Engineer: How does a nanobody grip a surface where exposed hydrophobic side chains, backbone groups and charges of both signs lie close together? It has to cover the oily parts without stranding polar atoms away from water. The target is SdhE, a bacterial FAD assembly factor.

Target sequence: MNTQAPEHVDDLRRRLMYQSDHRGTKEMDIILGRFARDYVPDFSAEELADYANVLQLNDVDLYNWVTGQATPPANVVTPVLRKLLDHQPFDR

Starting nanobody: QLQLVESGGGLVQAGGSMRLSCAASGSIEYALMGWHRQAPGKQRELVAAIKSDRTDYDDSVKGRFTISRDNTKNTVYLQMNSLKVEDTAVYYCARLNLLTMEPEYWGQGTQVTVSS

A model of the two together, with the target as the first chain:
Amino acid sequence: MNTQAPEHVDDLRRRLMYQSDHRGTKEMDIILGRFARDYVPDFSAEELADYANVLQLNDVDLYNWVTGQATPPANVVTPVLRKLLDHQPFDR
Amino acid sequence: QLQLVESGGGLVQAGGSMRLSCAASGSIEYALMGWHRQAPGKQRELVAAIKSDRTDYDDSVKGRFTISRDNTKNTVYLQMNSLKVEDTAVYYCARLNLLTMEPEYWGQGTQVTVSS
């Protein structure tokens, strides 16, 4: 039995939670921070890898997509990016 | 600059139904959109909001009002059923700031008058 995977996944989860709160602008800290608190605790390893890639996208693009100011290219939208785009602030 | 034009208001008897439309000049696909209303002498209040497939409603209209959208027409709708005299107001469509829930853009409004 290999115990490295659970600790590695937990480290990745913790790091992505941190990165979501520390984007460098108030707006993106709030948007990504709220999303991460709602979703990242329950992400699978595959979803964590997907989210890691989402966090590497340009924050200006992410902001414009999440706020509806621009439409992302269909081929960029992963399952996790779709969850982010669909995330809403209602009573959260 | 996004333009929003409301239509569909008018006079309706209590218990009746009415559908409001809000035509947008651009895409609303991922935008946070809402309907507000302002009754005489009262502050404008958010009645319903929609983002993607998720909706939220003020308690006073739950079960009676339905917000929806058609992305191919860049249009948001408010279906109002079981109307009451207290629903009388000017109804405004708005695009809301995702962080504050405050309107960034809104139209000129459409009057809804519910008579008993």
């Amino acid at each position: 039995m290999n115990t490295q995977a659970p600790e590695h996944v937990d480290d990745l989860r913790r790091r992505l939670m941190y990165q979501s709160d520390h984007r460098g602008t108030k707006e993106m800290d709030i948007i990504l921070g709220r999303f991460a608190r709602d979703y990242v605790p329950d992400f699978s390893a595959e979803e964590l890898a997907d989210y890691a890639n989402v966090l590497q996208l340009n924050d200006v693009d992410l902001y414009n997509w999440v706020t509806g100011q621009a439409t992302p290219p269909a081929n960029v939208v992963t399952p996790v990016l779709r969850k982010l785009l669909d995330h809403q602030p209602f009573d959260r | 600059q996004l333009q929003l034009v409301e239509s569909g208001g008018g006079l309706v008897q209590a218990g009746g139904s009415m559908r409001l439309s809000c035509a947008a000049s651009g895409s609303i696909e991922y935008a946070l959109m809402g309907w507000h209303r302002q009754a005489p002498g009262k502050q404008r209040e958010l009645v319903a909001a929609i983002k993607s497939d998720r909706t939220d409603y003020d308690d006073s209209v739950k079960g009676r009002f339905t917000i929806s959208r058609d992305n191919t027409k860049n249009t948001v709708y408010l279906q109002m059923n079981s109307l009451k005299v207290e629903d009388t107001a000017v109804y405004y469509c708005a695009r809301l700031n995702l962080l504050t829930m405050e309107p960034e853009y809104w139209g000129q409004g459409t009057q809804v008058t519910v008579s008993s």

Analyst: Every structure and effect on binding here comes from a prediction model, not a laboratory measurement. Numbering is sequential along each chain, with no antibody scheme. Replacements are always in the binder, and each variant is compared with the current lead, initially the starting nanobody.

Engineer: In CDR2, Ser52 hydrogen-bonds to target Asp86, and Asp56 rests against target Phe90. What happens to binding if we go with Ser52Arg and Asp56Val?

Analyst: Predicted binding gets weaker, so neither is kept. Arg52 forms a salt bridge with Asp86 but sits near the target's positive Arg82. Val56 still touches Phe90, while binder Leu98 loses target Ile31. Repulsion and lost packing may outweigh the new bridge.

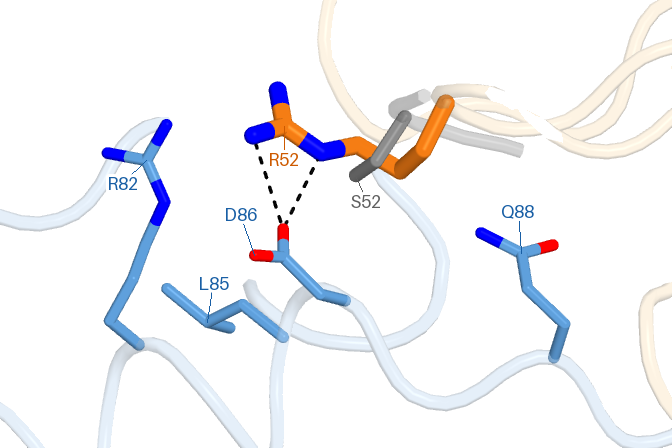
Ser52Arg near target Arg82 and Asp86, with the old side chain gray, the new one orange and target residues blue. In every panel, a dashed line is a polar contact in that particular model; the discussion ignores those that don't recur across predictions.

Engineer: Leu32 in CDR1 lies against target Phe90, which Thr55 in CDR2 only grazes. Does Leu32Val with Thr55Val improve binding, or is it a liability?

Analyst: Neither; it's predicted to be about neutral, and the current lead stays. Both valines meet Phe90 much as their predecessors do, which may explain the tolerance.

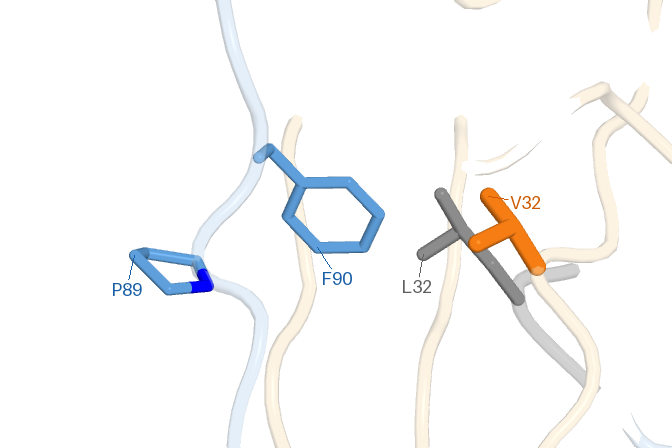
Leu32Val beside target Pro89 and Phe90.

Engineer: Arg54 in CDR2 touches target Gln88 and Phe90, close to target Arg92. Arg95 in CDR3 skims target Thr67, Gly68 and Gln69. Can I order Arg54Lys with Arg95Ile without worrying about losing binding?

Analyst: Yes, binding is predicted to improve, and this becomes the current lead. Lys54 keeps both contacts without the close approach to Arg92, and Ile95 makes no consistent contact. Less repulsion is a plausible reason, though either replacement could be responsible.

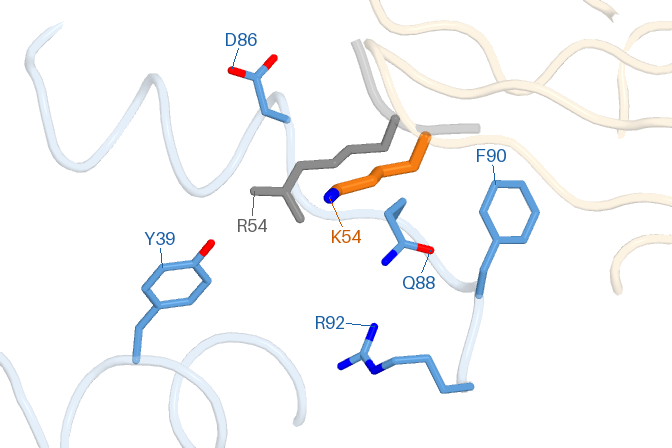
Arg54Lys with target Gln88, Phe90 and Arg92.

Engineer: Ser52 bonds to target Asp86, and Leu98 in CDR3 sits against target Ile31 and Pro89. Weaker or stronger: the binder with Ser52Thr and Leu98Asn?

Analyst: Much weaker in the prediction, with no reliable placement from which to read contacts. A polar amide may suit that hydrophobic patch poorly, but the threonine could also contribute.

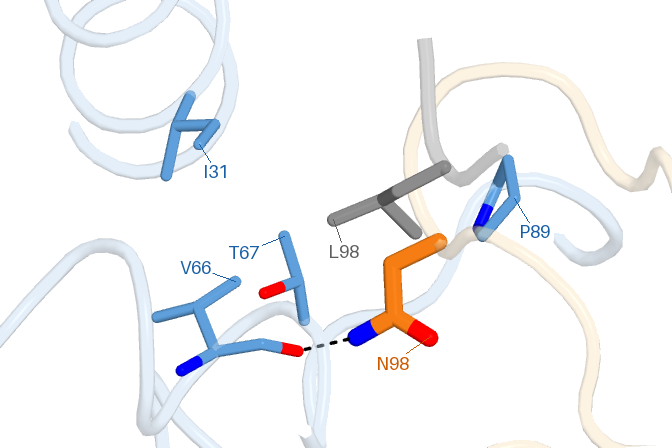
Leu98Asn with target Ile31, Thr67 and Pro89.

Engineer: In CDR1, Glu29 forms a salt bridge with target Arg82. Tyr30 hydrogen-bonds to that arginine and leans on it and on target Pro72 and Leu85. Briefly: Glu29Asp plus Tyr30Thr, and binding?

Analyst: The pair improves predicted binding and joins the current lead. Asp29 keeps the bridge, although it lies near the target's negative Asp86. Thr30 retains Leu85 and hydrogen-bonds to the backbone of target Trp65 and Gly68. Its short reach probably places a hydroxyl where tyrosine cannot.

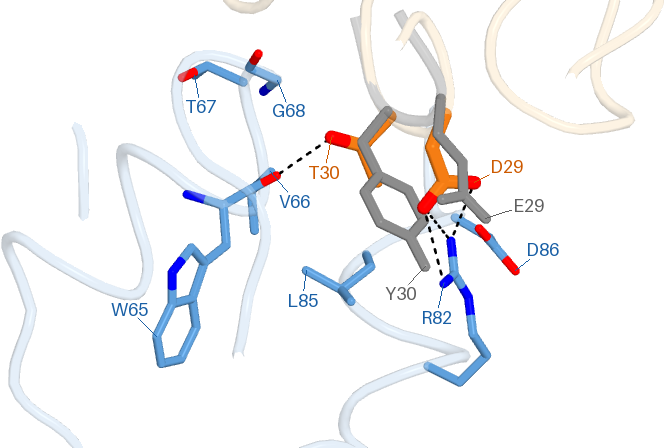
Tyr30Thr and Glu29Asp with target Trp65, Gly68, Arg82 and Leu85.

Engineer: Thr30 now holds that backbone, and Met101 in CDR3 touches target Phe90. What happens to binding with Thr30Tyr and Met101Arg?

Analyst: Modelled binding gets much weaker. Tyr30 returns to target Pro72 and Leu85 without the backbone bonds, and binder Asp29 loses its salt bridge. New hydrogen bonds, from Arg101 to the target's Pro89 backbone and from binder Ser27 to target Thr71, apparently cannot compensate.

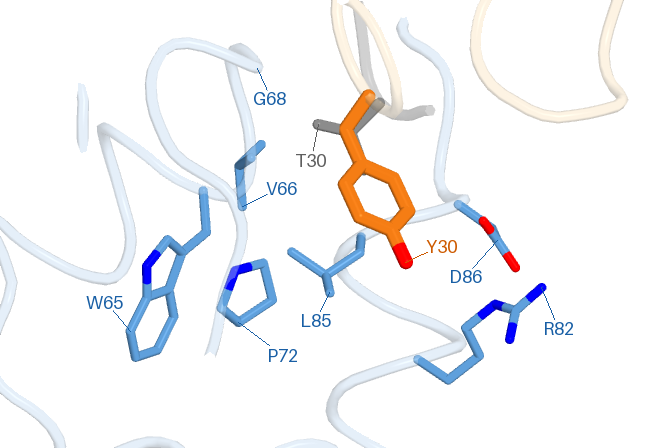
Thr30Tyr with target Trp65, Gly68, Pro72 and Leu85.

Engineer: Thr30 bonds to target Trp65 and Gly68, while Leu98 now contacts target Ile31 and Thr67. Does Thr30Val with Leu98Thr improve binding, or is it a liability?

Analyst: It's a large predicted liability. Val30 keeps target Leu85 but has no hydroxyl for the backbone bonds. Thr98 gives up Ile31 and bonds to the backbone of target Val66 and Thr67. Binder Lys51 and Ser52 lose their bonds to target Val66 and Asp86, respectively, so the disruption seems to spread into CDR2.

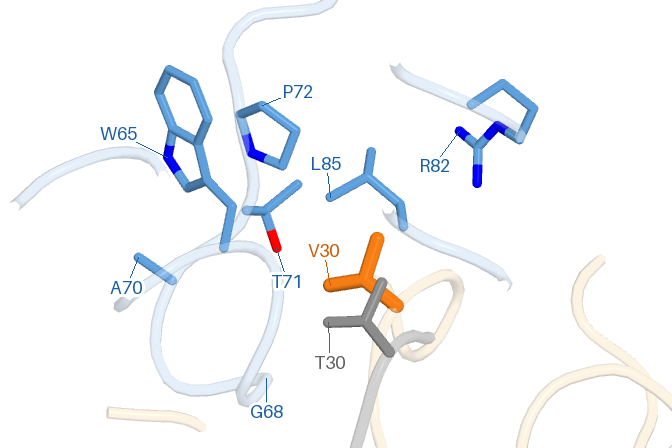
Thr30Val with target Trp65, Gly68 and Leu85.

Engineer: Asp29 pairs with target Arg82, and Leu98 covers target Ile31 and Thr67. Can I order Asp29Trp with Leu98Ser without losing binding?

Analyst: No, binding is expected to drop sharply, and no dependable complex emerges. Removing a charge partner and a hydrophobic contact together may be the cause.

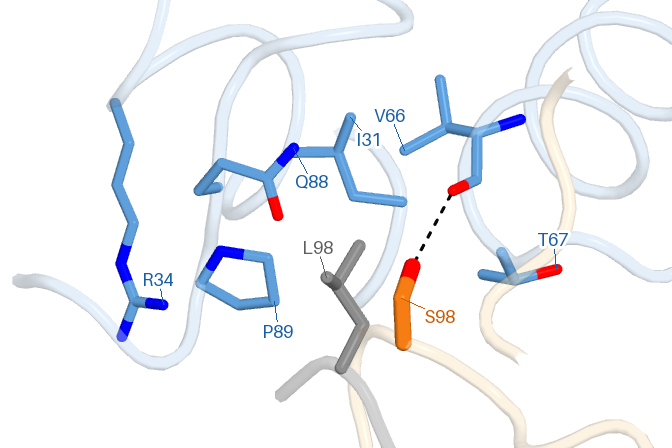
Leu98Ser with target Ile31, Val66 and Thr67.

Engineer: Leu32 and Lys54 both lean on target Phe90. Weaker or stronger: the binder with Leu32Asn and Lys54Ile?

Analyst: Weaker, by prediction. Ile54 settles against target Gln88, which Asn32 only brushes. Binder Ala49 and Asp56 also leave Phe90, with Asp56 now touching target Arg92. Uncovering the aromatic ring is the likely cost.

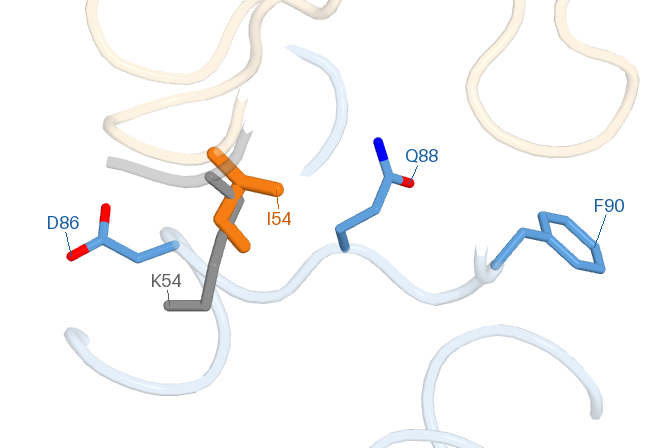
Lys54Ile with target Gln88 and Phe90.

Engineer: Again starting from Asp29 on target Arg82 and Leu98 on target Ile31 and Thr67, briefly: Asp29Tyr plus Leu98Ile, and binding?

Analyst: That greatly impairs predicted binding. Tyr29 hydrogen-bonds to target Arg82 and Asp86, and Ile98 keeps only Ile31. Neutral bonds may be a poor substitute for the salt bridge, or leucine's shape may matter beyond its hydrophobicity.

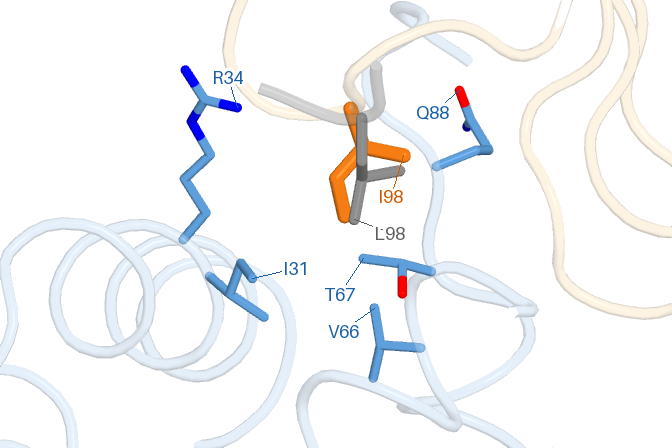
Leu98Ile with target Ile31 and Thr67.

Engineer: Thr30 bonds to the target backbone, and Lys54 touches target Phe90. What happens if we revert both, with Thr30Tyr and Lys54Arg?

Analyst: Computed binding gets far weaker. Arg54 touches target Gln88 and Phe90, but Tyr30 trades the backbone bonds for contact with target Pro72, and binder Asp29 again loses its bridge. Those CDR1 losses are the likelier explanation.

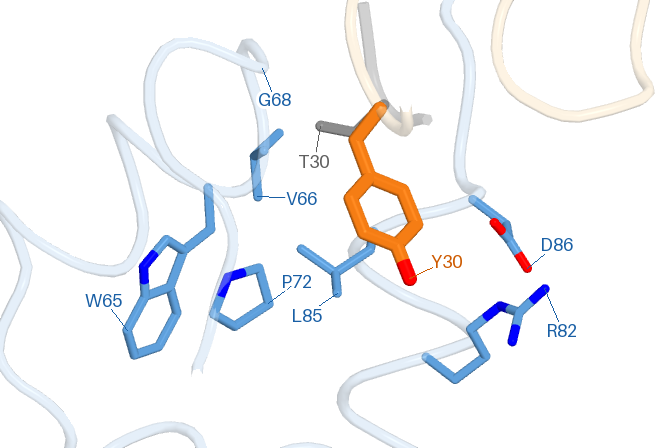
Thr30Tyr near target Pro72, Arg82 and Leu85.

Engineer: The hydroxyls of Thr30 and Ser52 engage the target's backbone and Asp86, respectively. Does Thr30Tyr with Ser52Gly help binding, or is it a liability?

Analyst: It's a severe liability in the model, which cannot place the binder with confidence. Losing hydrogen bonds from two loops at once could account for that.

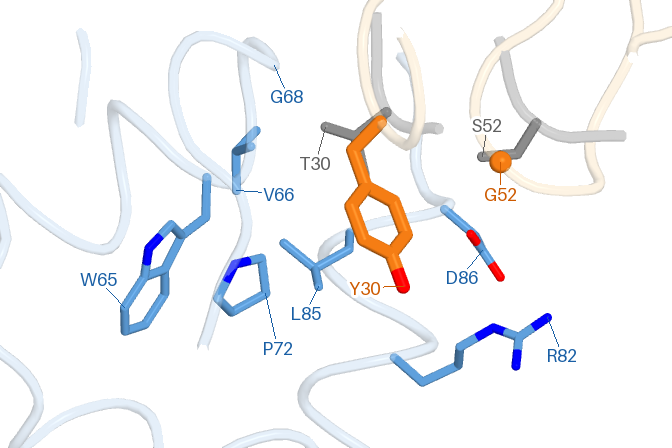
Thr30Tyr and Ser52Gly with target Trp65, Gly68 and Asp86.

Engineer: Lys51 in CDR2 bonds to the backbone of target Val66 and Leu85 and lies along target His87 and Gln88. Leu99 in CDR3 nestles against target Glu27, Ile30 and Ile31. Can I safely order Lys51Phe with Leu99Lys?

Analyst: No, predicted binding falls steeply, leaving no trustworthy arrangement. Both replacements look mismatched: phenylalanine cannot donate lysine's hydrogen bonds, and Lys99 would bring a charge to two isoleucines.

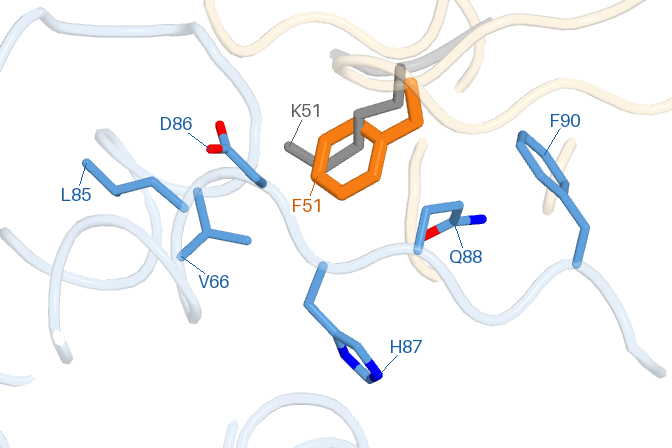
Lys51Phe, laid onto the earlier design's pose, with target Val66, Leu85, His87 and Gln88.

Engineer: Lys54 rests on target Phe90, and Thr55 hardly reaches it. Weaker or stronger: the binder with Lys54Ser and Thr55Glu?

Analyst: Stronger in the prediction, so both enter the current lead. Ser54 touches target Gln88 and Phe90, while Glu55 stays peripheral. The contacts explain little, though a less positive loop might sit more comfortably near target Arg92.

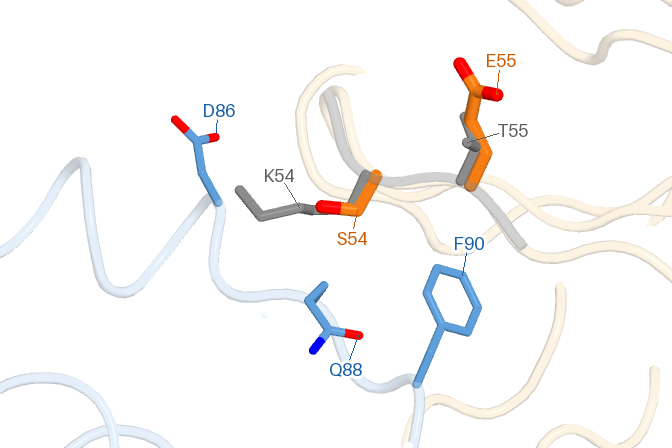
Lys54Ser and Thr55Glu with target Gln88 and Phe90.

Engineer: Thr30 still bonds to the target backbone, and Ser52 to target Asp86. Briefly: Thr30Val plus Ser52Arg, and binding?

Analyst: The pair badly impairs modelled binding. Val30 keeps only target Leu85, and Arg52 again bridges to Asp86 while crowding the like charge of target Arg82. Binder Lys51 loses its bond to target Val66, and binder Leu98 leaves target Ile31. The losses probably add up.

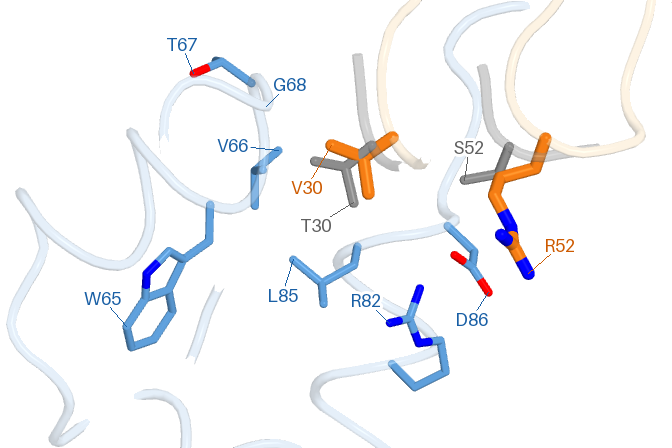
Thr30Val and Ser52Arg with target Trp65, Gly68, Arg82 and Asp86.

Engineer: With Thr30 on the target backbone and Leu99 against target Glu27, Ile30 and Ile31, what happens if we go with Thr30Tyr and Leu99Phe?

Analyst: Predicted binding gets much weaker, and the binder's position is uncertain. The rings may be too bulky, but tyrosine also appears in other weakened variants, so Phe99 cannot be judged separately.

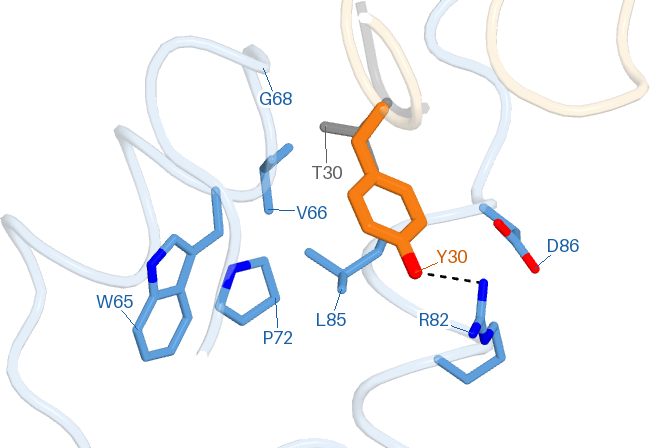
Thr30Tyr with target Trp65, Val66 and Gly68.

Engineer: Thr30Tyr with Ser52Gly comes up again, now alongside Ser54 and Glu55, replacing the same partners of the target's backbone and Asp86. An improvement here, or a liability?

Analyst: Again a large predicted liability, this time with readable contacts. Tyr30 touches target Pro72 and Leu85 and bonds to target Arg82, while binder Asp29 loses its bridge. Gly52 scarcely meets Asp86. The tyrosine's bond seems a poor exchange for those lost.

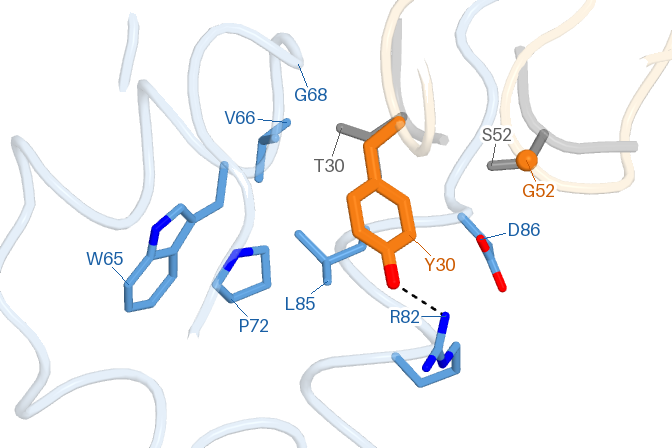
Thr30Tyr and Ser52Gly with target Pro72, Arg82, Leu85 and Asp86.

Engineer: Ser54 contacts target Gln88 and Phe90, and Met101 contacts target Pro89 and Phe90. Can I order Ser54Gln with Met101Phe without worrying?

Analyst: No, binding is expected to drop a long way. Both new residues keep the same partners, so the contacts don't explain it.

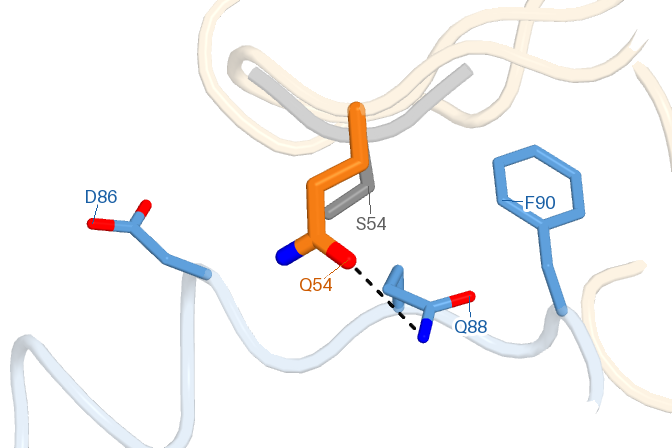
Ser54Gln with target Gln88 and Phe90.

Engineer: Thr30 bonds to target Trp65 and Gly68, and Met101 lies over target Pro89 and Phe90. Weaker or stronger: the binder with Thr30Tyr and Met101Ser?

Analyst: Far weaker, as modelled, with no convincing docked structure. The pair plausibly removes both the backbone bonds and some hydrophobic cover.

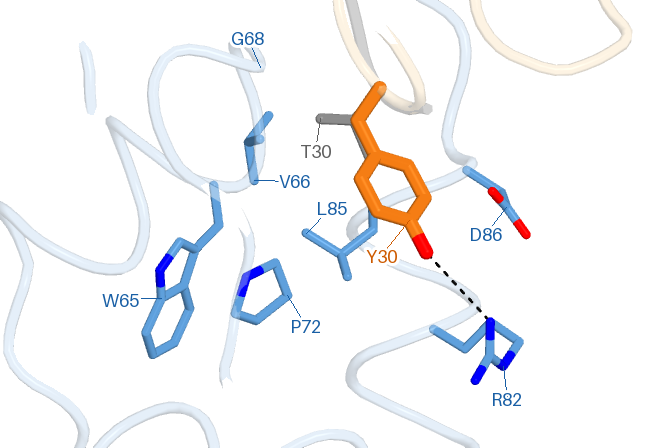
Thr30Tyr with target Trp65, Gly68 and Leu85.

Engineer: Which design is best overall?

Analyst: The one carrying Glu29Asp, Tyr30Thr, Arg54Ser, Thr55Glu and Arg95Ile. Its predicted binding is far better than the starting nanobody's, with moderate confidence in the interface.

Final sequence: QLQLVESGGGLVQAGGSMRLSCAASGSIDTALMGWHRQAPGKQRELVAAIKSDSEDYDDSVKGRFTISRDNTKNTVYLQMNSLKVEDTAVYYCAILNLLTMEPEYWGQGTQVTVSS

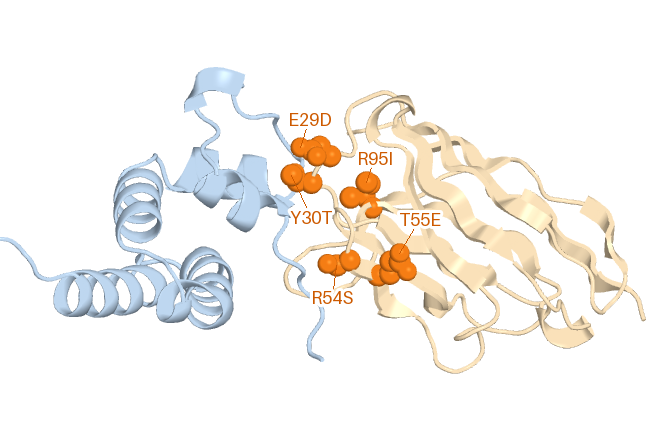
The final complex, with the target pale blue, the binder pale orange and side chains that differ from the start as orange spheres.

Engineer: What does this target want from a binder?

Analyst: Replacements come in pairs throughout, so single-position preferences are inferences. The predictions favor a small hydroxyl-bearing residue, Thr30, against the backbone of target Trp65 and Gly68, with acidic Asp29 facing target Arg82. They also favor keeping the hydrogen-bond donors Lys51, for the backbone of target Val66 and Leu85, and Ser52, for target Asp86.

For packing, they favor aliphatic Leu98 and Leu99 around target Ile31, and binder Leu32, Ala49, Asp56 and Met101 around target Phe90, with small, neutral Ser54 beside them. They argue against tyrosine or valine at binder position 30, aromatics at 29, arginine at 52, polar residues in place of those leucines, and swapping Met101 for arginine, phenylalanine or serine. Here, a new hydrogen bond or salt bridge is worth little if it displaces the contacts around it.